Client: The target is Activator of Hsp90 ATPase homologue 1/2-like C-terminal domain-containing protein.

Target sequence: MANQLTVNNSIEINAPASKVWDALTNPEKTKIYMFGCEALSNWEIGSELLWQANYEGQDLVFVKGHILNIEPNKKLIYSTFDPNSTIADIPENYLNVTYELADNNGKTILNVSQGDYATVADGQRRYCEALNNGEGWNPILVEIKKLVEEN

Starting minibinder: MDIFETEEAKEAIKAIKSSKSPEEARQAADDGYDDLVEEERKKGSGSLMFLFFNFFKNLLIFAVKKVEENQ

Consultant: All structures and binding effects here are computed predictions, not measurements.

Client: What does I13F+L48Y do to the starting binder?

Consultant: It is expected to reduce affinity. Ile13, in the binder's first helix, grazes target Tyr55, while loop residue Leu48 rests against target Phe35 and Pro139. The larger rings may be hard to accommodate, but the mutant has no reliable docking model to show why it suffers.

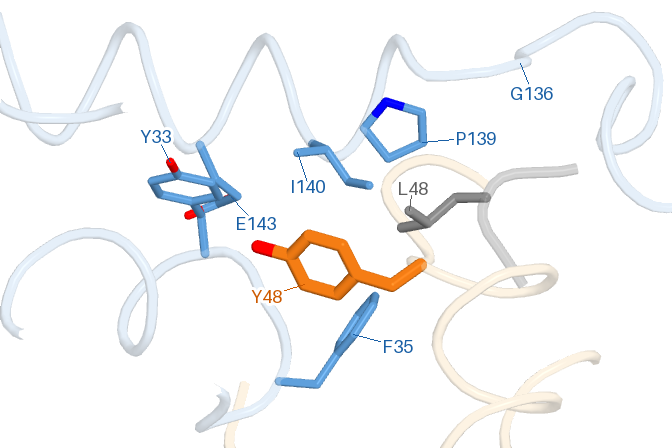
L48Y near target Phe35, Pro139 and Ile140, with the old side chain gray, the new one orange and target residues blue. Each close-up shows one of several predicted models, with close polar atoms joined by dashes; a bond that most other predictions lack is treated as absent in the text.

Client: And M49S?

Consultant: A large enhancement of affinity is expected, making this the incumbent. Binder Met49, in the loop before helix 3, has no stable contact, whereas serine nestles against target Pro139 and Ile140. Binder Phe50 also gains target Gly136 and Trp137, and binder Leu51 gains target Met34. The smaller side chain probably lets this whole stretch settle closer.

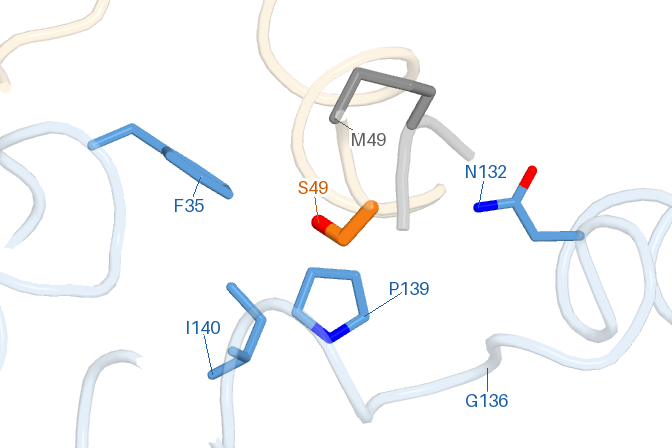
M49S with target Gly136, Pro139 and Ile140.

Client: How does I13V+L48F+F55L compare with that?

Consultant: It is expected to reduce affinity sharply. In helix 3, binder Phe55 covers target Met34, Phe35, Cys37, Phe62 and Val63, and leucine loses Met34 and Val63. Binder Val13 only brushes target Tyr55, while Phe48 keeps a backbone hydrogen bond to target Asn132. Thinner hydrophobic coverage may explain the loss, though no mutation is isolated.

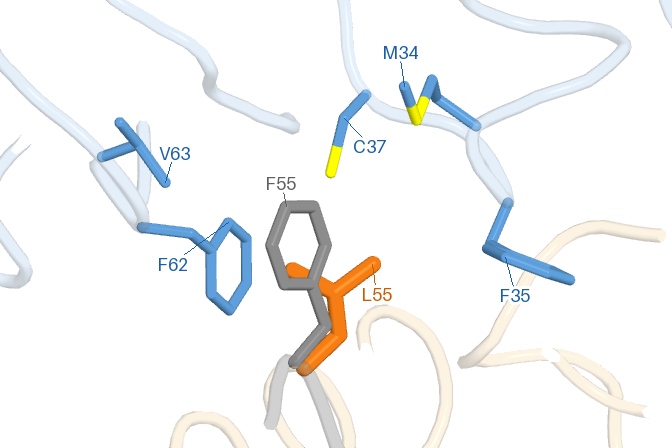
F55L with target Met34, Phe35, Cys37, Phe62 and Val63.

Client: What about S49D+L51W+N58F?

Consultant: Expected affinity falls steeply. The binder's new Trp51 reaches further and hydrogen-bonds to target Gln114. However, its Phe58, also in helix 3, cannot make asparagine's hydrogen bond to target Asp82, and its Asp49 puts a charge against nonpolar target Phe35, Pro139 and Ile140. Those costs plausibly outweigh the added contact.

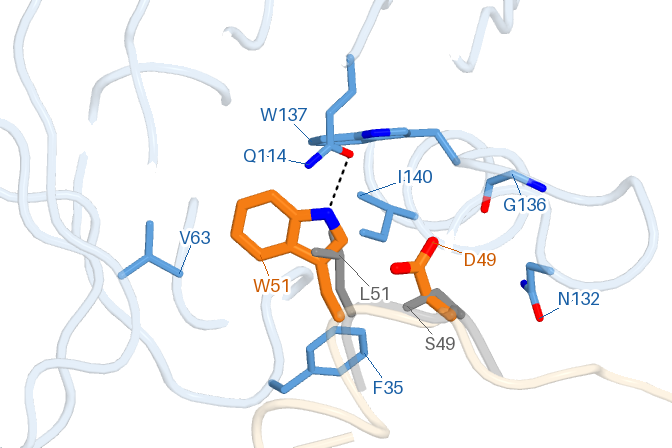
L51W and S49D with target Phe35, Gln114, Trp137 and Ile140.

Client: How does L51Q+N54F fare?

Consultant: It is expected to enhance affinity and becomes the incumbent. Binder Asn54 has no steady partner, but phenylalanine there reaches from helix 3 to target Phe62, Val63 and Asp82. Binder Gln51 keeps target Met34 and Ile140 while giving up Phe35 and Trp137, and binder Asn58 and Lys65 gain hydrogen bonds to target Asn84. Burying the new ring could help, but the mutations share the credit.

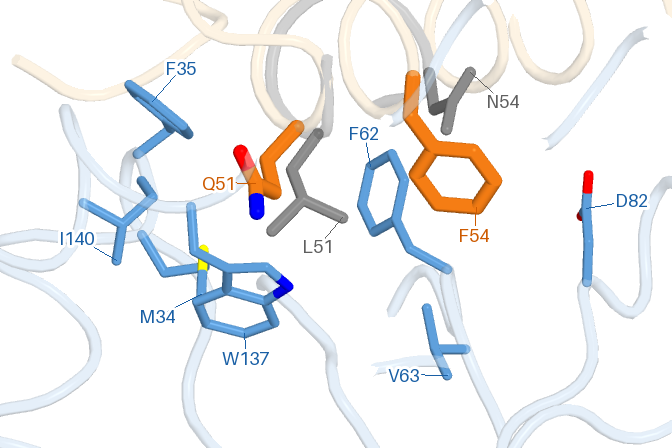
L51Q and N54F with target Met34, Phe62, Val63, Asp82 and Ile140.

Client: What happens with I3V?

Consultant: Expected affinity is essentially unchanged, so the incumbent stays. This residue in the binder's N-terminal loop makes a backbone-to-backbone hydrogen bond with target Phe35. Valine, beta-branched like isoleucine, preserves it, although binder Phe4 slips off target Ala53.

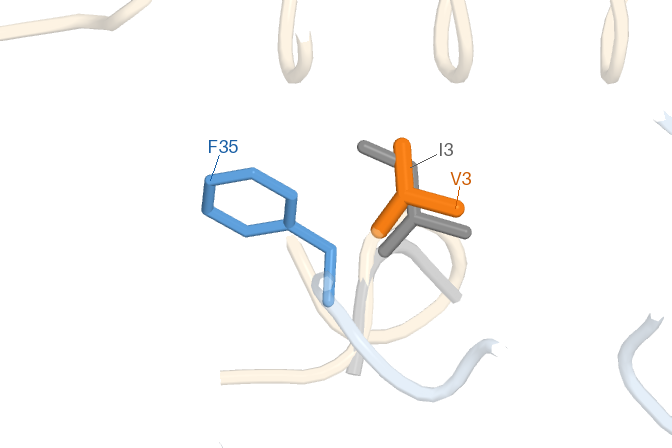
I3V beside target Phe35.

Client: And I3E+F52L?

Consultant: That pair is expected to reduce affinity greatly. Binder Glu3 hydrogen-bonds to the backbone of target Gly36, but the backbone pairing with Phe35 disappears, and binder Phe4 leaves target Ala53 and Tyr55. In helix 3, Leu52 still touches target Phe35, without an aromatic face. A displaced N-terminal loop is one likely cost.

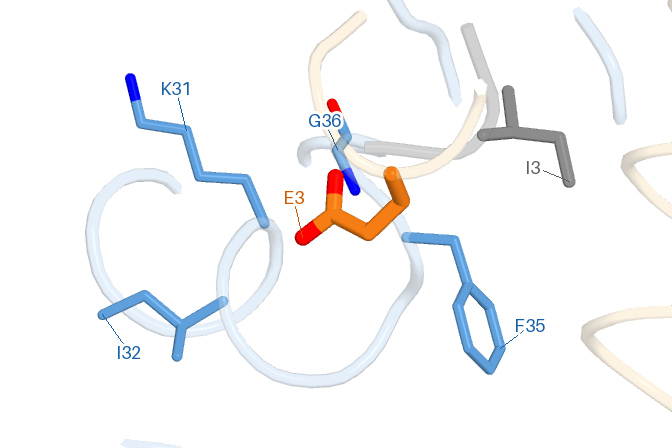
I3E with target Phe35 and Gly36.

Client: What is the prediction for D2S+F52V?

Consultant: A large drop in affinity is expected. The binder's loop residue Asp2 lies against target Gly36, which serine only skims. Binder Val52 still meets target Phe35 but offers less surface than a ring, and binder Ile61 loses target Asn84. Either mutation could be responsible.

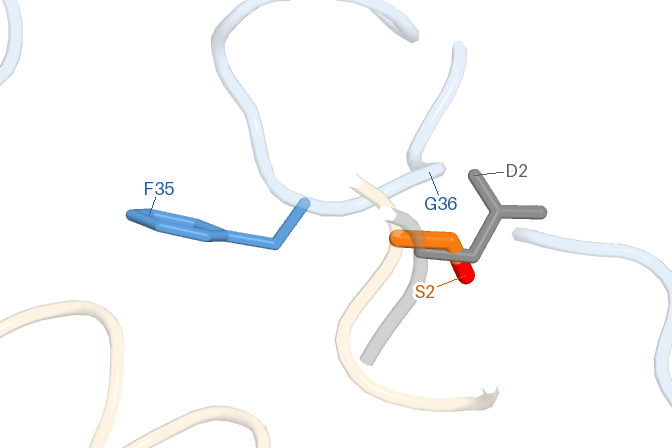
D2S with target Phe35 and Gly36.

Client: Does I13V+K17R change anything?

Consultant: Affinity is expected to stay about level, and neither mutation is kept. Both sit in the binder's first helix. Arg17 retains lysine's salt bridge to target Glu56, while Val13 draws back from target Tyr55, apparently at little cost.

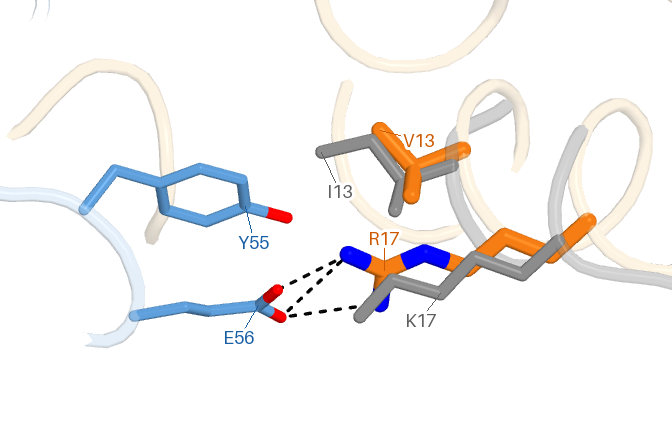
K17R and I13V with target Tyr55 and Glu56.

Client: How about S49V+F50K+L59Q?

Consultant: It is expected to reduce affinity severely. In the incumbent, Ser49 touches target Pro139, Phe50 lies on target Ala130, Asn132, Gly136 and Trp137, and Leu59 meets target Tyr55. The mutant cannot be placed with confidence, so I can only infer that making these helix 3 hydrophobes polar, or enlarging residue 49, spoils the fit.

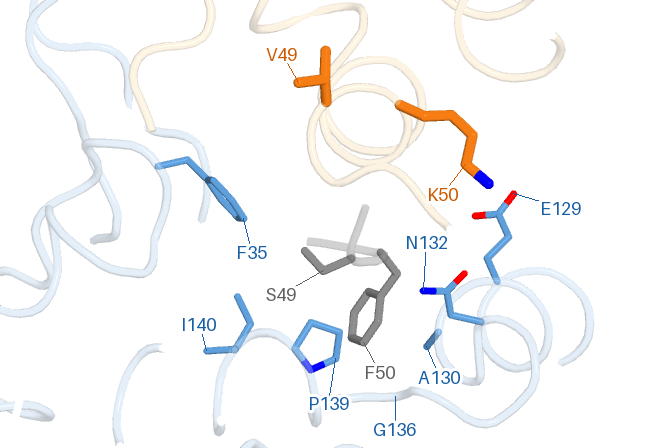
F50K and S49V, overlaid on the earlier design's pose, with target Ala130, Gly136 and Pro139.

Client: What does F54L+F55W give?

Consultant: Lower affinity is expected. Binder Trp55 adds target Trp51 and Val63 to its partners, but binder Leu54 loses target Phe62 and Val63 and scarcely reaches Asp82. Binder Asn58 also loses its hydrogen bond to target Asn84. Extra bulk at 55 seems not to compensate.

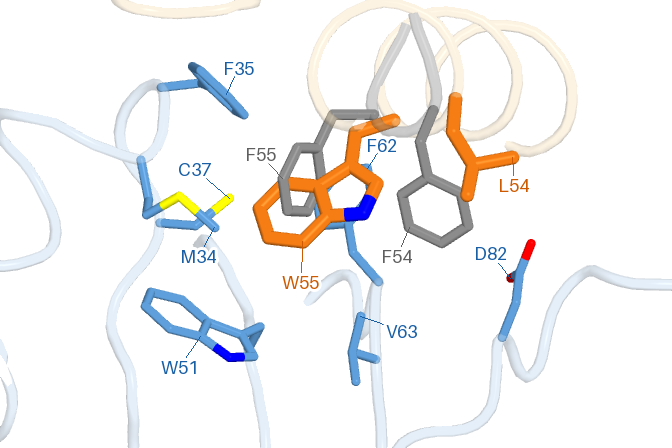
F55W and F54L with target Trp51, Phe62, Val63 and Asp82.

Client: And D2V+I3L+I13F?

Consultant: This mutant is expected to reduce affinity substantially. Binder Leu3 touches target Phe35 but lacks the backbone hydrogen bond, Val2 leaves target Gly36, and Phe13 makes only glancing contact with target Tyr55. Losing that bond, as with Glu3, suggests that beta branching helps hold the binder's backbone in a pairing shape.

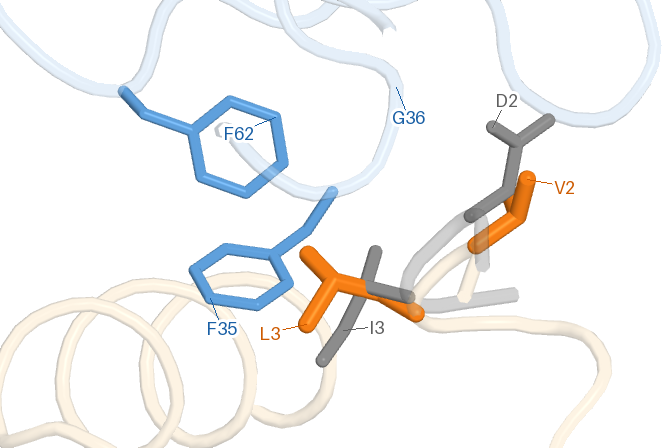
I3L and D2V with target Phe35 and Gly36.

Client: Where does D2S+F50K+I61R land?

Consultant: Far below the incumbent in expected affinity. Binder Arg61, in helix 3, forms a salt bridge with target Asp82, but the hydrogen bonds to target Asn84 vanish. Binder Lys50 keeps only target Ala130, and Ser2 loosens from target Gly36. The new charge pair apparently cannot repay those losses.

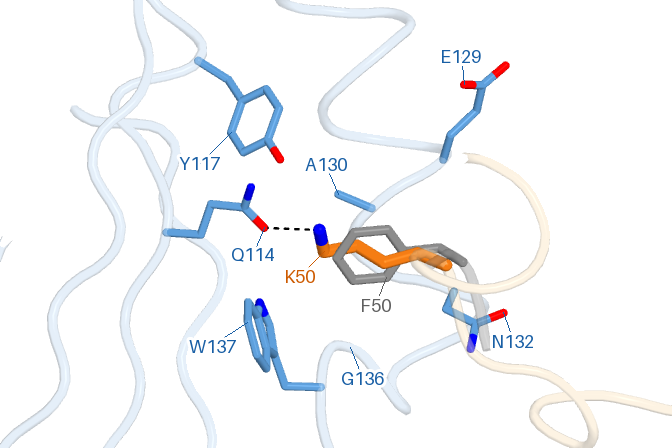
F50K with target Ala130, Asn132, Gly136 and Trp137.

Client: What about I3F+F4V+Q51T?

Consultant: It is expected to reduce affinity heavily. The incumbent's Ile3 pairs with target Phe35, its Phe4 covers target Ala53 and Tyr55, and its Gln51 reaches target Met34 and Ile140. Shorter side chains at 4 and 51 might fall short, but no trustworthy complex emerges to show it.

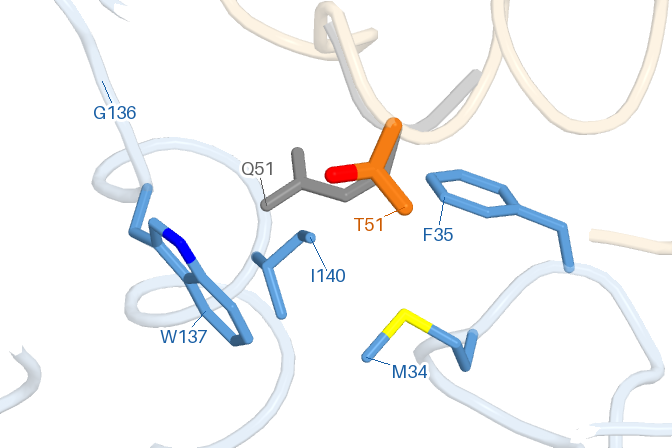
Q51T with target Met34, Trp137 and Ile140.

Client: And K17R alone?

Consultant: No real change in affinity is expected, and the incumbent stands. Either positive side chain on the binder makes the salt bridge to target Glu56.

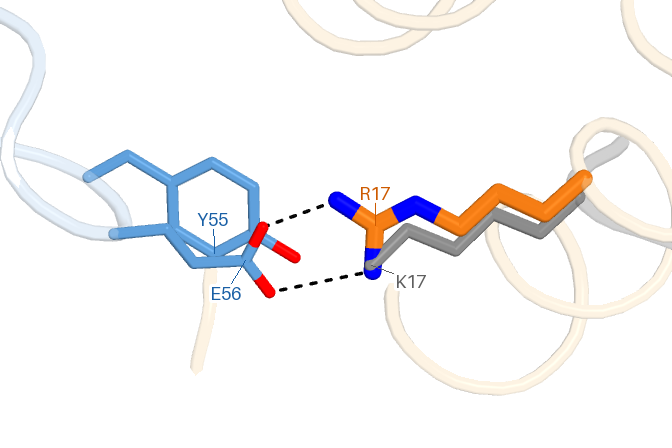
K17R with target Tyr55 and Glu56.

Client: What comes of K17R+L48F+F55L?

Consultant: The combination is expected to enhance affinity and takes over as the incumbent. Binder Arg17 keeps its salt bridge, Phe48 keeps the backbone bond to target Asn132, and Leu55 retains target Met34, Phe35, Cys37 and Phe62. Binder Ser45 gains a hydrogen bond to target Asn133, and binder Phe4 and Phe50 gain target Asn54 and Glu129, respectively.

The earlier mutant with L48F+F55L fares much worse, but it carries I13V and lacks Arg17, Gln51 and Phe54. Perhaps leucine suffices once binder Phe54 covers target Val63, though nothing isolates that effect.

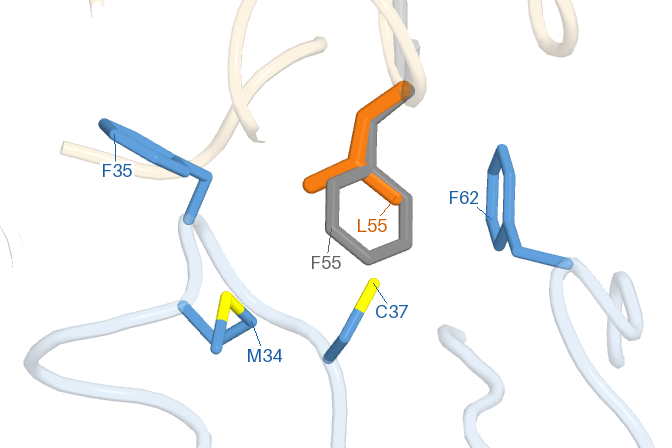
F55L with target Met34, Phe35, Cys37 and Phe62.

Client: How does K66P do?

Consultant: A steep reduction in affinity is expected. Binder Lys66 hardly contacts target Gln58, and the mutant has no dependable bound arrangement. Proline lacks the backbone NH that a helix needs, so it probably distorts helix 3, which carries much of the interface.

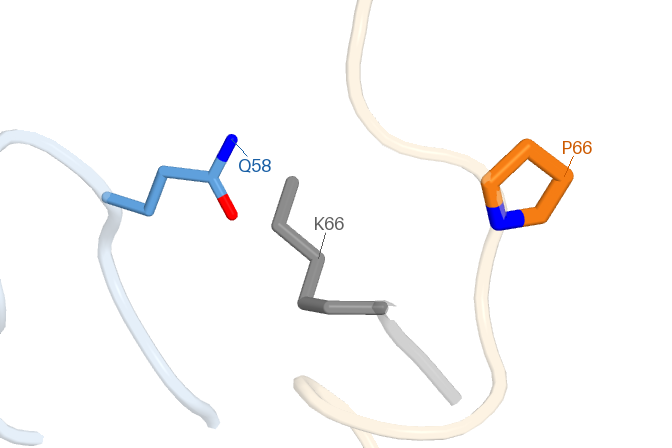
K66P, overlaid on the earlier design's pose, near target Gln58.

Client: What about F50M+N58Q?

Consultant: These are expected to reduce affinity markedly. Binder Met50 keeps target Ala130 but loses Glu129, while binder Gln58 preserves the hydrogen bonds to target Asp82 and Asn84. More distant contacts go too, including binder Ser45's bond to target Asn133. Losing the flat ring may matter, but the longer glutamine could also shift the helix.

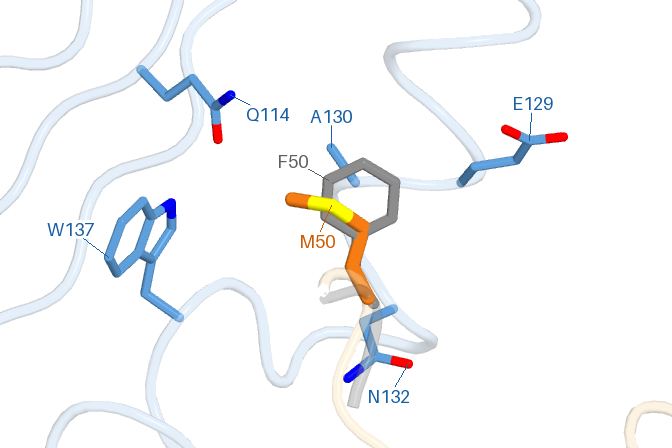
F50M with target Glu129, Ala130 and Trp137.

Client: And K57R?

Consultant: Expected affinity hardly moves, so the incumbent remains. Binder Lys57, in helix 3, has no consistent partner, and arginine merely brushes target Glu129. Binder Phe50 trades Glu129 for target Gly136 and Trp137, seemingly an even exchange.

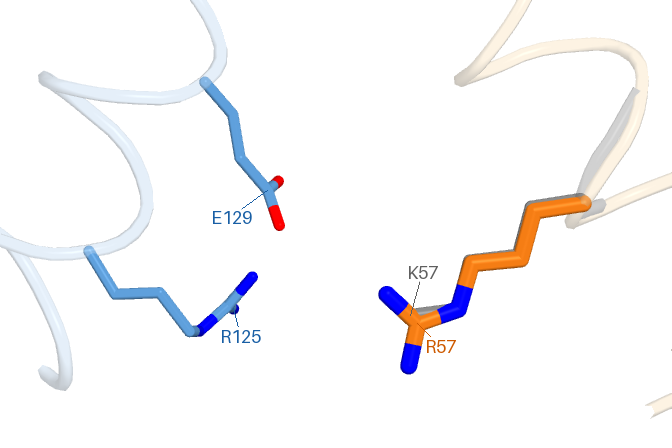
K57R with target Arg125 and Glu129.

Client: Which design is best overall?

Consultant: The one carrying K17R+L48F+M49S+L51Q+N54F+F55L. It is expected to enhance affinity greatly over the start, and its interface is predicted with confidence.

Final sequence: MDIFETEEAKEAIKAIRSSKSPEEARQAADDGYDDLVEEERKKGSGSFSFQFFFLFKNLLIFAVKKVEENQ

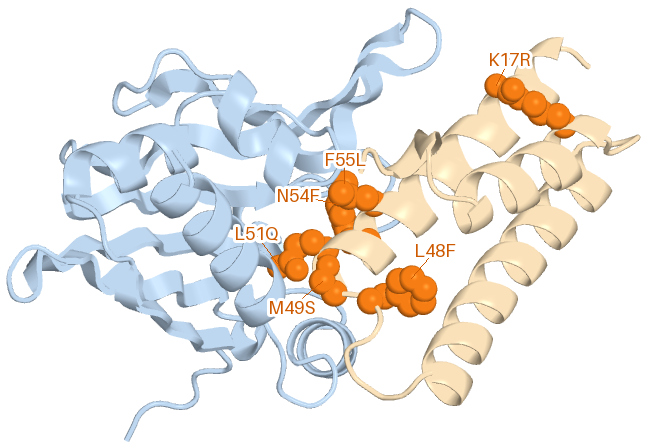
The final complex, with the target pale blue, the binder pale orange and side chains that differ from the start as orange spheres.

Client: What does this target want from a binder?

Consultant: The predictions favor an intact helix laying hydrophobic side chains across target Met34, Phe35, Cys37, Phe62 and Val63. On the binder, that means rings at 52 and 54 and, in the final setting, leucine at 55. Small Ser49 fits against target Pro139, Phe50 lies by target Ala130, and Gln51 reaches target Met34 and Ile140.

Around that core, they favor beta-branched isoleucine or valine at binder position 3 for backbone pairing with target Phe35, and Phe4 and Leu59 against target Tyr55. Polar partners matter too: lysine or arginine at 17 for target Glu56, and Asn58 and Lys65 for the target's Asp82 and Asn84 patch.

They argue against proline in helix 3 and a return to bulky methionine at 49. Mutants that replace Asp2 or Asn58, remove the rings at 50, 52 or 54, or lose beta branching at 3 all have lower predicted affinity, although each changes several positions together, so those individual preferences remain inferences.